Scientist: The target is a DUF6841 domain-containing protein from Curtobacterium, and the binder is an antibody Fv.

Target sequence: MHDISHTTRPTAELTEWFFDDYLPAWTGAALRDDPAFIGAYWASPLWVGDDHGAATLMPDDNAVRQWAAGTFARLRDSGYARTEVLDRRVVAHTTNGGTVEVLWSRVRHDGTEIERLAVHFTVMRTQAGIRAVAIQALGTDASTL

Starting design: VH: QVQLQESGPGLVKPSETLSLTCTVSGFSHKLYFDHWVRQAPGKGLEWLGVIESLEITFYNTPFTSRLTISVDTSKNQFSLKLSSVTAADTAVYYCARNPPQGFDHWGQGTLVTVSS VL: EIVLTQSPDFQSVTPKEKVTITCRASQSVRLSLHWYQQKPDQSPKLLIKHASPLLSGIPSRFSGSGSGTDFTLTINSLEAEDAATYYCQQSKSSPQTFGQGTKLEIK

The predicted pose of the binder on its target:
Amino acid sequence: MHDISHTTRPTAELTEWFFDDYLPAWTGAALRDDPAFIGAYWASPLWVGDDHGAATLMPDDNAVRQWAAGTFARLRDSGYARTEVLDRRVVAHTTNGGTVEVLWSRVRHDGTEIERLAVHFTVMRTQAGIRAVAIQALGTDASTL
Amino acid sequence: QVQLQESGPGLVKPSETLSLTCTVSGFSHKLYFDHWVRQAPGKGLEWLGVIESLEITFYNTPFTSRLTISVDTSKNQFSLKLSSVTAADTAVYYCARNPPQGFDHWGQGTLVTVSS
Amino acid sequence: EIVLTQSPDFQSVTPKEKVTITCRASQSVRLSLHWYQQKPDQSPKLLIKHASPLLSGIPSRFSGSGSGTDFTLTINSLEAEDAATYYCQQSKSSPQTFGQGTKLEIK
Repeated sequence: MHDISHTTRPTAELTEWFFDDYLPAWTGAALRDDPAFIGAYWASPLWVGDDHGAATLMPDDNAVRQWAAGTFARLRDSGYARTEVLDRRVVAHTTNGGTVEVLWSRVRHDGTEIERLAVHFTVMRTQAGIRAVAIQALGTDASTL
Repeated sequence: QVQLQESGPGLVKPSETLSLTCTVSGFSHKLYFDHWVRQAPGKGLEWLGVIESLEITFYNTPFTSRLTISVDTSKNQFSLKLSSVTAADTAVYYCARNPPQGFDHWGQGTLVTVSS
Repeated sequence: EIVLTQSPDFQSVTPKEKVTITCRASQSVRLSLHWYQQKPDQSPKLLIKHASPLLSGIPSRFSGSGSGTDFTLTINSLEAEDAATYYCQQSKSSPQTFGQGTKLEIK
């Protein structure tokens, strides 16, 4: 049995993609109100889920864009400025994909907290590049994963 | 490693404007929050306000008419101006920069005395 | 505005004792509550943010707990260097506010 720790190169690649590329780009897109930009990071089809009802399939780019637009509108109305990552766990399952678990706080322009979420991403290397293919989110009062 | 340093006059006359600059050095993140906090001698900490990286500001209620916080991103500096000062504004003034919650990084503080 | 009330205001303490400081918020701050230590003539130092996680380099004798309106900072075996003033601070709602402070002195 070989070490499958977070020090492997595929885990480092997912970590860099998510935290150095995706998360800043998502914040920028939200602040610009540019939901189409998310297509560089979210696949279609995209499975999304939470604690309410059955998981929802976003079957194409237009559905993904509309879901992102709805999220951006809600966050803009709440004064969203940025996301603070409170905890994270990244596991590469293959050289072409893995999971990113994050606990984060969404924060207003005045530095106060809007909401706290535990989010699980399934991430895959597709022909178009690395993309999130499934996202599950849960409101939480936790300080760590 | 992030370092913050307050600079400006330590003595200001009543009714004039208190003006301070905070210089930030070390690693700089594009999305950050810059705060001013003060502490009157023998008293607790009082949050004055914040400017975030898009230059949006929020001020504590008693200071909304007198306080201006501004940023100069080319110099990695942010500034405080407090107009119409009185002796009640005598305090140690701290600058702080954070990722958005909890004040991780503080300047050493500078005493500003308001006196004739 | 959210008022943070600390208890006690002042406590004379002996090394190796367990010390408990409380912070009560006038309304829920959920987990957006942070603890600072300030020694004389120094700037505040962040010890704990989001109620319980310790910052890197903070001794394990410090711990934080609570959520909502009631929070506790505990020093499990006080050392002489822990004599300082301790503040809680909330970032749930603007304006951000600090508690009035708890001063610990060595007997």

How does the antibody sit?

Colleague: Everything said here about structure and binding comes from computed models, not measurements. HC and LC mark the antibody's heavy and light chains, each numbered sequentially rather than by an antibody scheme. HC CDR1 and CDR2 lie against target Arg82 and the loop from His109 to Gly111, which LC CDR3 also reaches. HC CDR3 meets the target strands carrying Glu84, Ser105 and Val107, while LC CDR1 and CDR2 extend to target Arg116, Asp141 and Ser143.

Scientist: What does the first step, HC I56S, do?

Colleague: HC Ile56 rests against target His109. The variant is predicted to bind worse. It has no reliable modelled placement, so I can only infer that serine is too small and polar to cover the histidine ring.

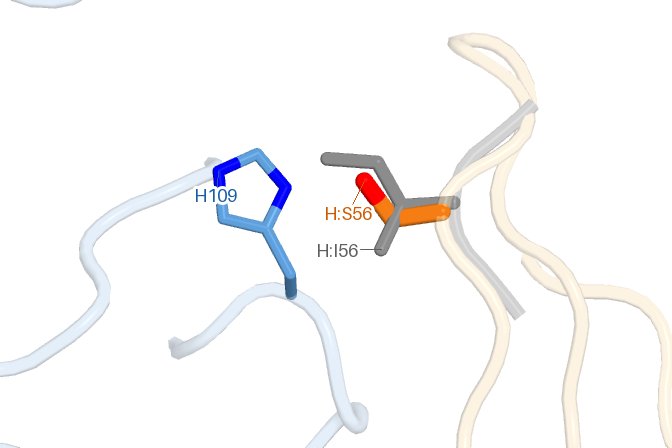
HC I56S beside target His109, with the old side chain gray, the new one orange and target residues blue. The close-ups each come from a single predicted structure, whose polar contacts are dashed; some don't hold up in repeat predictions, and the text doesn't count them.

Scientist: And HC Q101S, again from the start?

Colleague: HC Gln101 hydrogen-bonds to target Glu84 and Ser105 and leans on Val107. The predicted effect is strongly negative. The complex is too uncertain to read, but serine probably cannot span those partners.

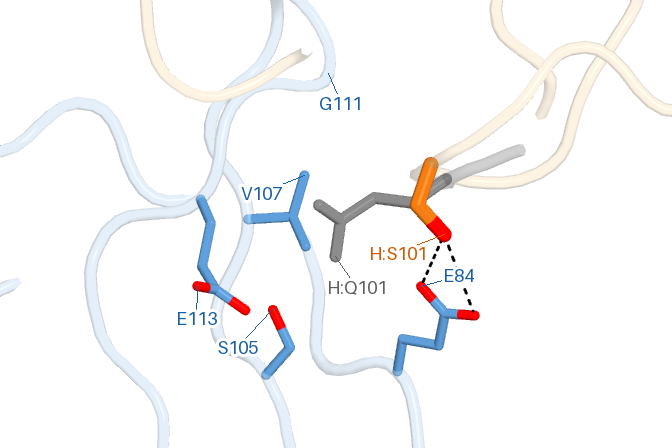
HC Q101S with target Glu84, Ser105 and Val107.

Scientist: What about HC F58R?

Colleague: HC Phe58 lies against target His109 and Asp110. The replacement is computed to be highly unfavorable, with no dependable binding geometry. Arginine could in principle pair with the aspartate, but the aromatic face seems to suit this loop better.

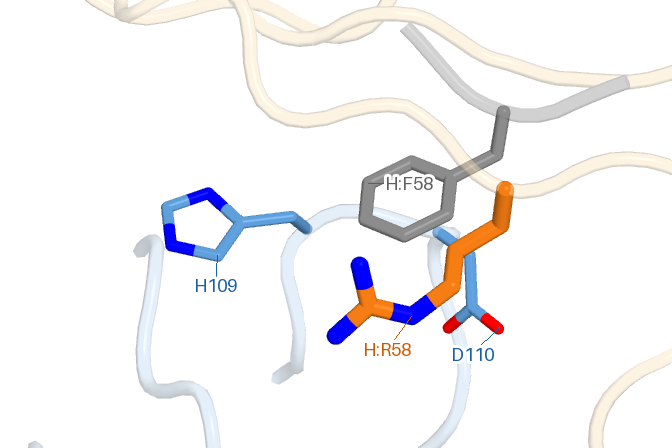
HC F58R with target His109 and Asp110.

Scientist: Suppose HC Q101H and LC K92S come together.

Colleague: HC Gln101 has its bonds to target Glu84 and Ser105, whereas LC Lys92 only grazes target Arg108, Thr112 and Glu113. The pair is predicted to bind far worse, and its contacts cannot be trusted. A rigid histidine may fail to reproduce glutamine's bonds, though the two replacements are not separated.

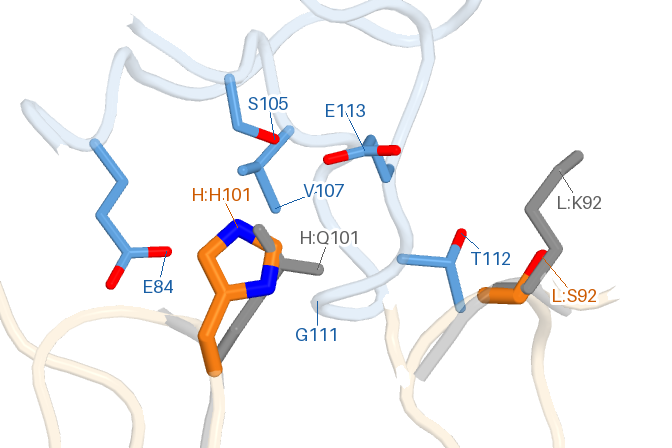
HC Q101H and LC K92S, laid onto the earlier design's pose, with target Glu84, Ser105, Thr112 and Glu113.

Scientist: How about HC L31Y with HC E52D?

Colleague: HC Leu31 touches target Arg82 and bonds to it through the backbone, and HC Glu52 sits against target His109. This pair is predicted to be beneficial and becomes the running best. HC Tyr31 stays against Arg82 without the backbone bond, while HC Asp52 keeps the His109 contact and adds a hydrogen bond. The shorter acid may position its carboxylate better, but neither replacement can take the credit alone.

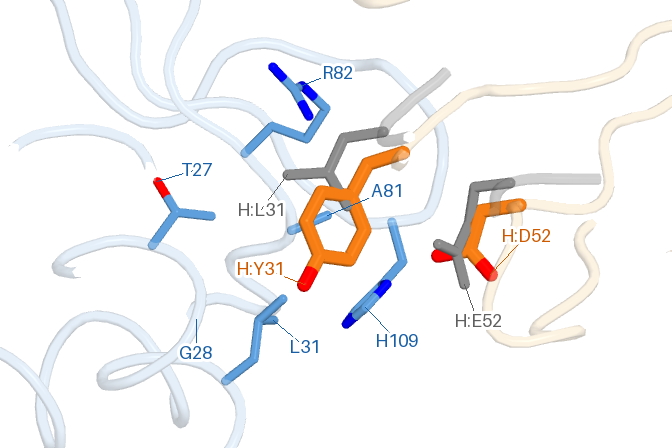
HC L31Y and HC E52D with target Thr27, Leu31, Arg82 and His109.

Scientist: On that design, what does HC P100G do?

Colleague: HC Pro100 now rests on target Glu84. The predicted effect is positive, and the glycine is carried forward. It hardly meets the target itself, but other contacts shift. HC Gln101 gains a backbone hydrogen bond to target Glu84 and leaves Val107, HC Phe33 picks up Val107, and HC Tyr31 reaches target Thr27. Removing proline's constraint plausibly lets the loop settle closer.

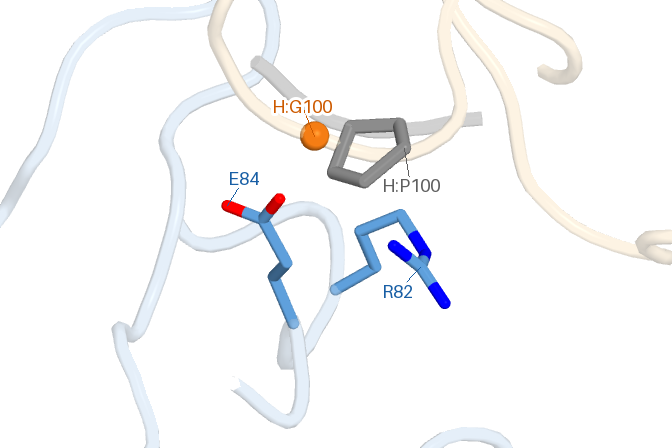
HC P100G with target Arg82 and Glu84.

Scientist: What happens with LC S94N?

Colleague: LC Ser94 touches target Asp110. The variant is predicted to bind worse, although asparagine keeps that contact and hydrogen-bonds to both the side chain and backbone of Asp110. The contacts don't explain the loss.

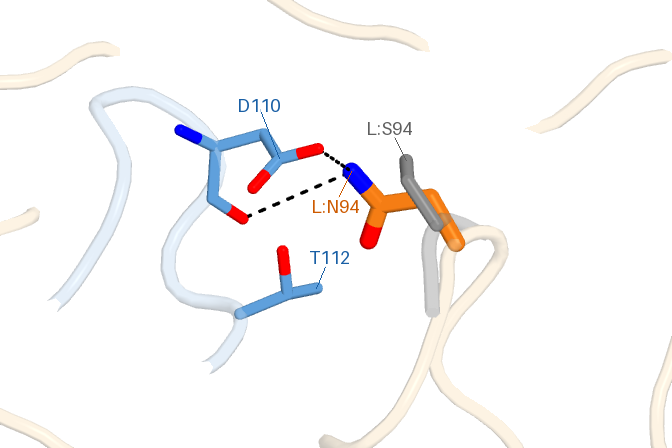
LC S94N with target Asp110 and Thr112.

Scientist: And HC Y31E together with HC D52H?

Colleague: HC Tyr31 lies against target Thr27, Leu31 and Arg82, and HC Asp52 bonds to target His109. This step is predicted to be strongly deleterious. HC Glu31 only brushes the target, HC His52 contacts target Ala81 instead of His109, and HC Leu54 loses target Leu31. The missing His109 bond is a plausible cause, but this step alone cannot divide the blame.

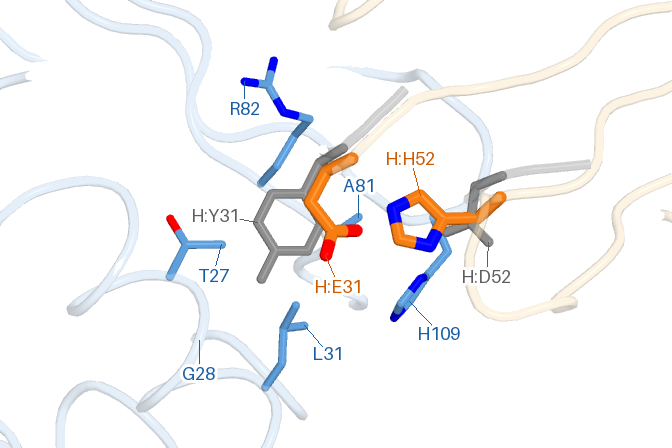
HC Y31E and HC D52H with target Leu31, Ala81, Arg82 and His109.

Scientist: How does HC F33Y fare?

Colleague: HC Phe33 nestles among target Ala81, Arg82, Val107, Arg108, His109 and Gly111. The replacement is predicted to be neutral, so phenylalanine stays. Tyrosine adds a hydrogen bond to the backbone of Arg108 and loses Ala81. The new bond may only repay the cost of stripping water from the hydroxyl.

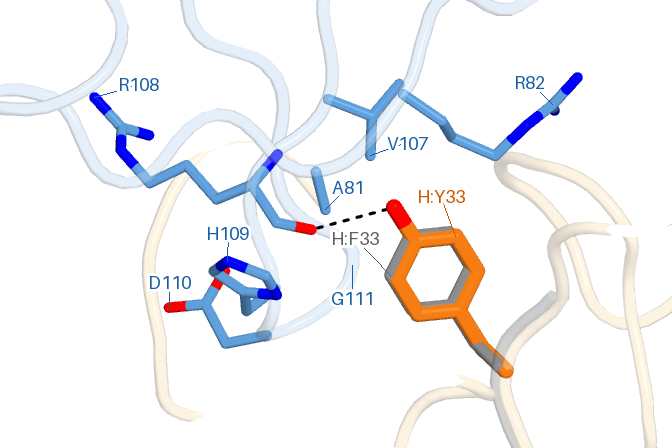
HC F33Y with target Ala81, Arg82, Val107, Arg108, His109 and Gly111.

Scientist: What about LC L31N?

Colleague: LC Leu31 leans on target Arg116, Asp141 and Ala142. The change is computed to be unfavorable. Asparagine bonds to the backbone of Asp141 but gives up leucine's packing, apparently a poor trade.

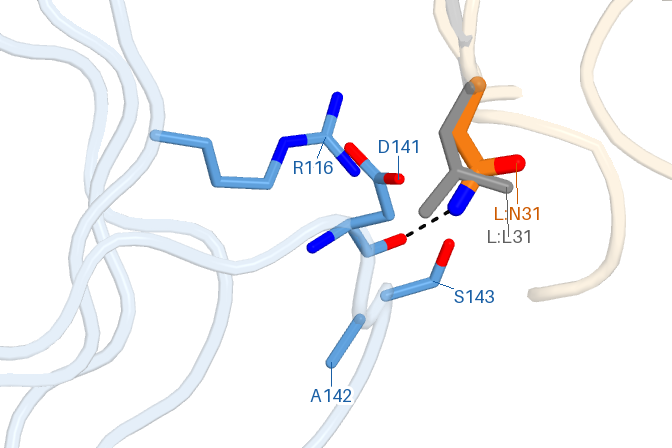
LC L31N with target Arg116, Asp141 and Ala142.

Scientist: What does HC Q101S do in the current running best?

Colleague: Here HC Gln101 bonds to target Ser105 and Glu113, and through its backbone to Glu84. The predicted effect is negative. Serine keeps the backbone bond and adds a side-chain bond to Glu84, but loses Ser105 and Glu113. That again suggests glutamine's reach matters.

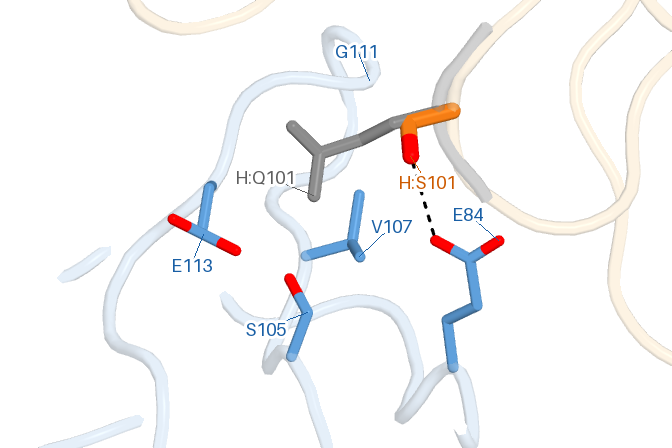
HC Q101S with target Glu84, Ser105 and Glu113.

Scientist: And LC L31G?

Colleague: LC Leu31 still lies on target Arg116, Asp141 and Ala142. The glycine variant is predicted to bind better and becomes the running best. Its backbone hydrogen-bonds to target Arg116, and LC Ser32 gains a bond to the same arginine. LC Arg30 also settles against target Asp141, and HC Gln101 regains target Val107. Removing the side chain probably allows a close approach to Arg116 that neither leucine nor asparagine permits.

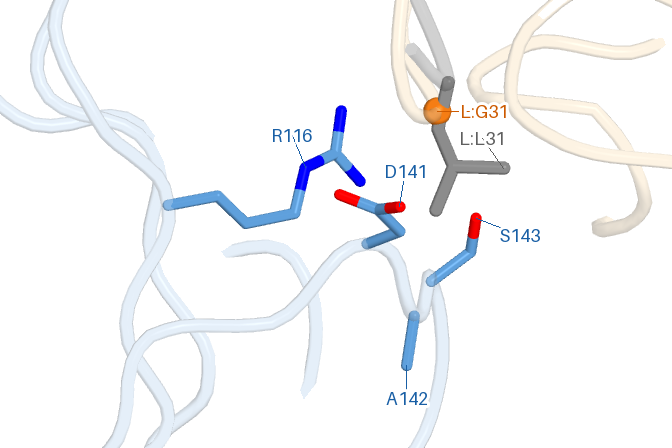
LC L31G with target Arg116, Asp141 and Ala142.

Scientist: What follows from LC H50L?

Colleague: LC His50 hydrogen-bonds to target Glu84 and Arg116, presses against Leu86 and Arg116, and bonds through its backbone to Ser143. The replacement is predicted to be deleterious. Leucine keeps the packing but none of those bonds. HC Gln101 also loses its side-chain bond to target Glu84 and its Val107 contact, and LC Ser32 loses target Arg116, although LC Ser94 gains a contact with target Asp110. Histidine seems to support a polar network that bulk alone cannot.

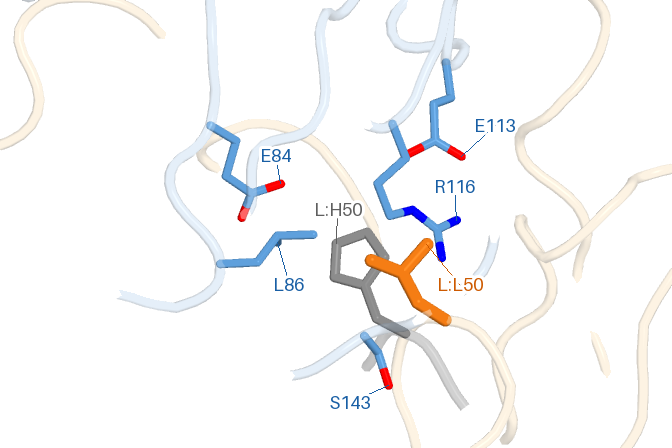
LC H50L with target Glu84, Leu86, Arg116 and Ser143.

Scientist: How about HC D52P?

Colleague: HC Asp52 touches target His109 and hydrogen-bonds to it. Proline is computed to be very unfavorable, and no credible arrangement of the complex emerges. It cannot make that side-chain bond and may also distort the CDR.

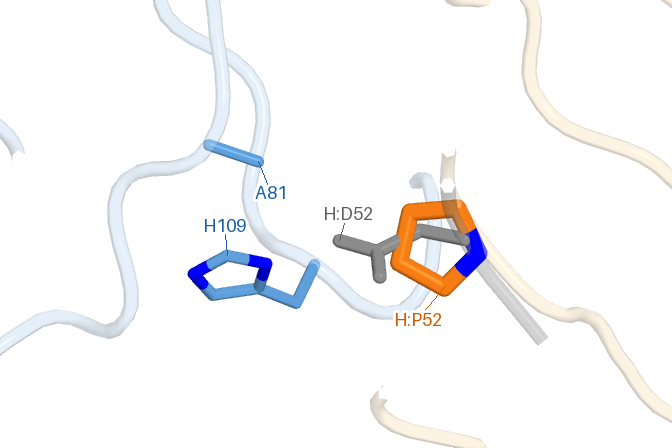
HC D52P with target Ala81 and His109.

Scientist: What does HC Y31R do?

Colleague: HC Tyr31 contacts target Thr27, Leu31 and Arg82. The variant is predicted to bind about as well, and tyrosine stays. Arginine retains Thr27 and Arg82, so its long side chain may stand in for the ring despite the nearby positive charge.

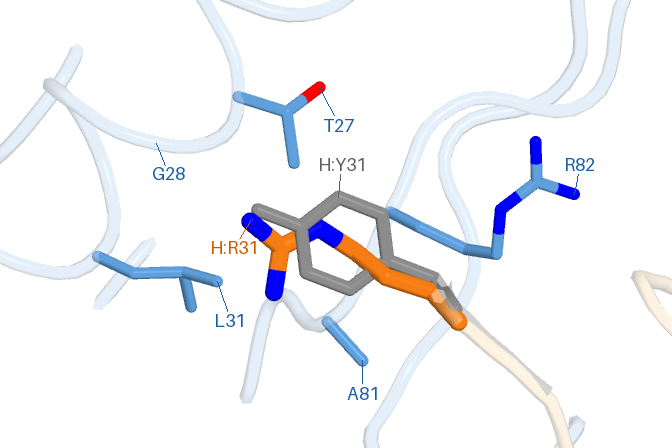
HC Y31R with target Thr27, Leu31 and Arg82.

Scientist: And HC Y31E by itself?

Colleague: Starting from the same tyrosine contacts, it is predicted to be neutral, leaving the running best unchanged. Glutamate lies against target Arg82 and forms a salt bridge with it. Meanwhile HC Phe33 loses target Ala81, HC Leu54 loses target Leu31, and LC Lys49 loses its salt bridge to target Glu84, so gains and losses may cancel. This points to HC D52H as the likelier culprit in the earlier pair, though that design lacks LC Gly31.

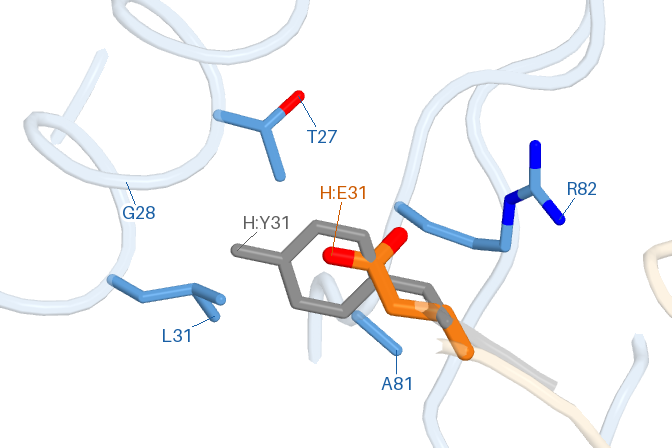
HC Y31E with target Thr27, Leu31 and Arg82.

Scientist: Which design comes out best overall?

Colleague: The one carrying HC L31Y, HC E52D, HC P100G and LC L31G. It is predicted to bind far better than the start, and its interface is modelled with confidence.

Final design: VH: QVQLQESGPGLVKPSETLSLTCTVSGFSHKYYFDHWVRQAPGKGLEWLGVIDSLEITFYNTPFTSRLTISVDTSKNQFSLKLSSVTAADTAVYYCARNPGQGFDHWGQGTLVTVSS VL: EIVLTQSPDFQSVTPKEKVTITCRASQSVRGSLHWYQQKPDQSPKLLIKHASPLLSGIPSRFSGSGSGTDFTLTINSLEAEDAATYYCQQSKSSPQTFGQGTKLEIK

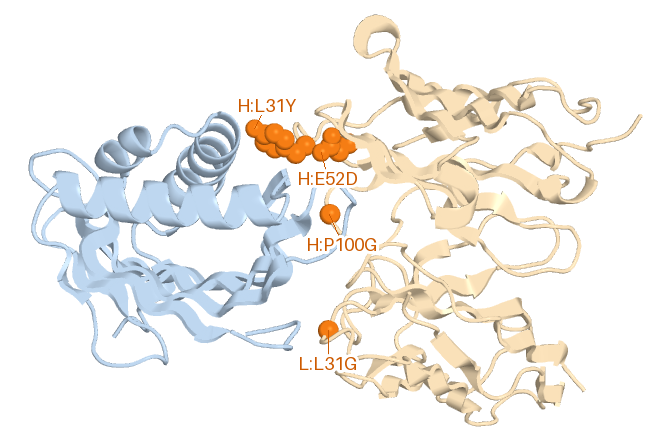
The whole final complex, with the target pale blue, the binder pale orange and the side chains that differ from the start as orange spheres.

Scientist: So what does this target want from a binder?

Colleague: Around target His109 and Asp110, the predictions favor nonpolar cover from HC Ile56 and HC Phe58, plus a short hydrogen-bonding partner for the histidine, HC Asp52. At HC position 33, phenylalanine and tyrosine serve about equally. Around target Glu84, Ser105 and Arg116, they favor polar side chains of suitable reach and shape, namely HC Gln101 and LC His50. They also favor glycine at HC position 100 and LC position 31, probably because it lets the backbone and neighboring residues engage. HC position 31 is permissive, accepting tyrosine or either charge.

The predictions argue against serine at HC position 56, arginine at HC 58, proline and probably histidine at HC 52, shortening HC Gln101, and leucine at LC 50. They also disfavor asparagine at LC positions 31 and 94, where new hydrogen bonds come with weaker predicted binding.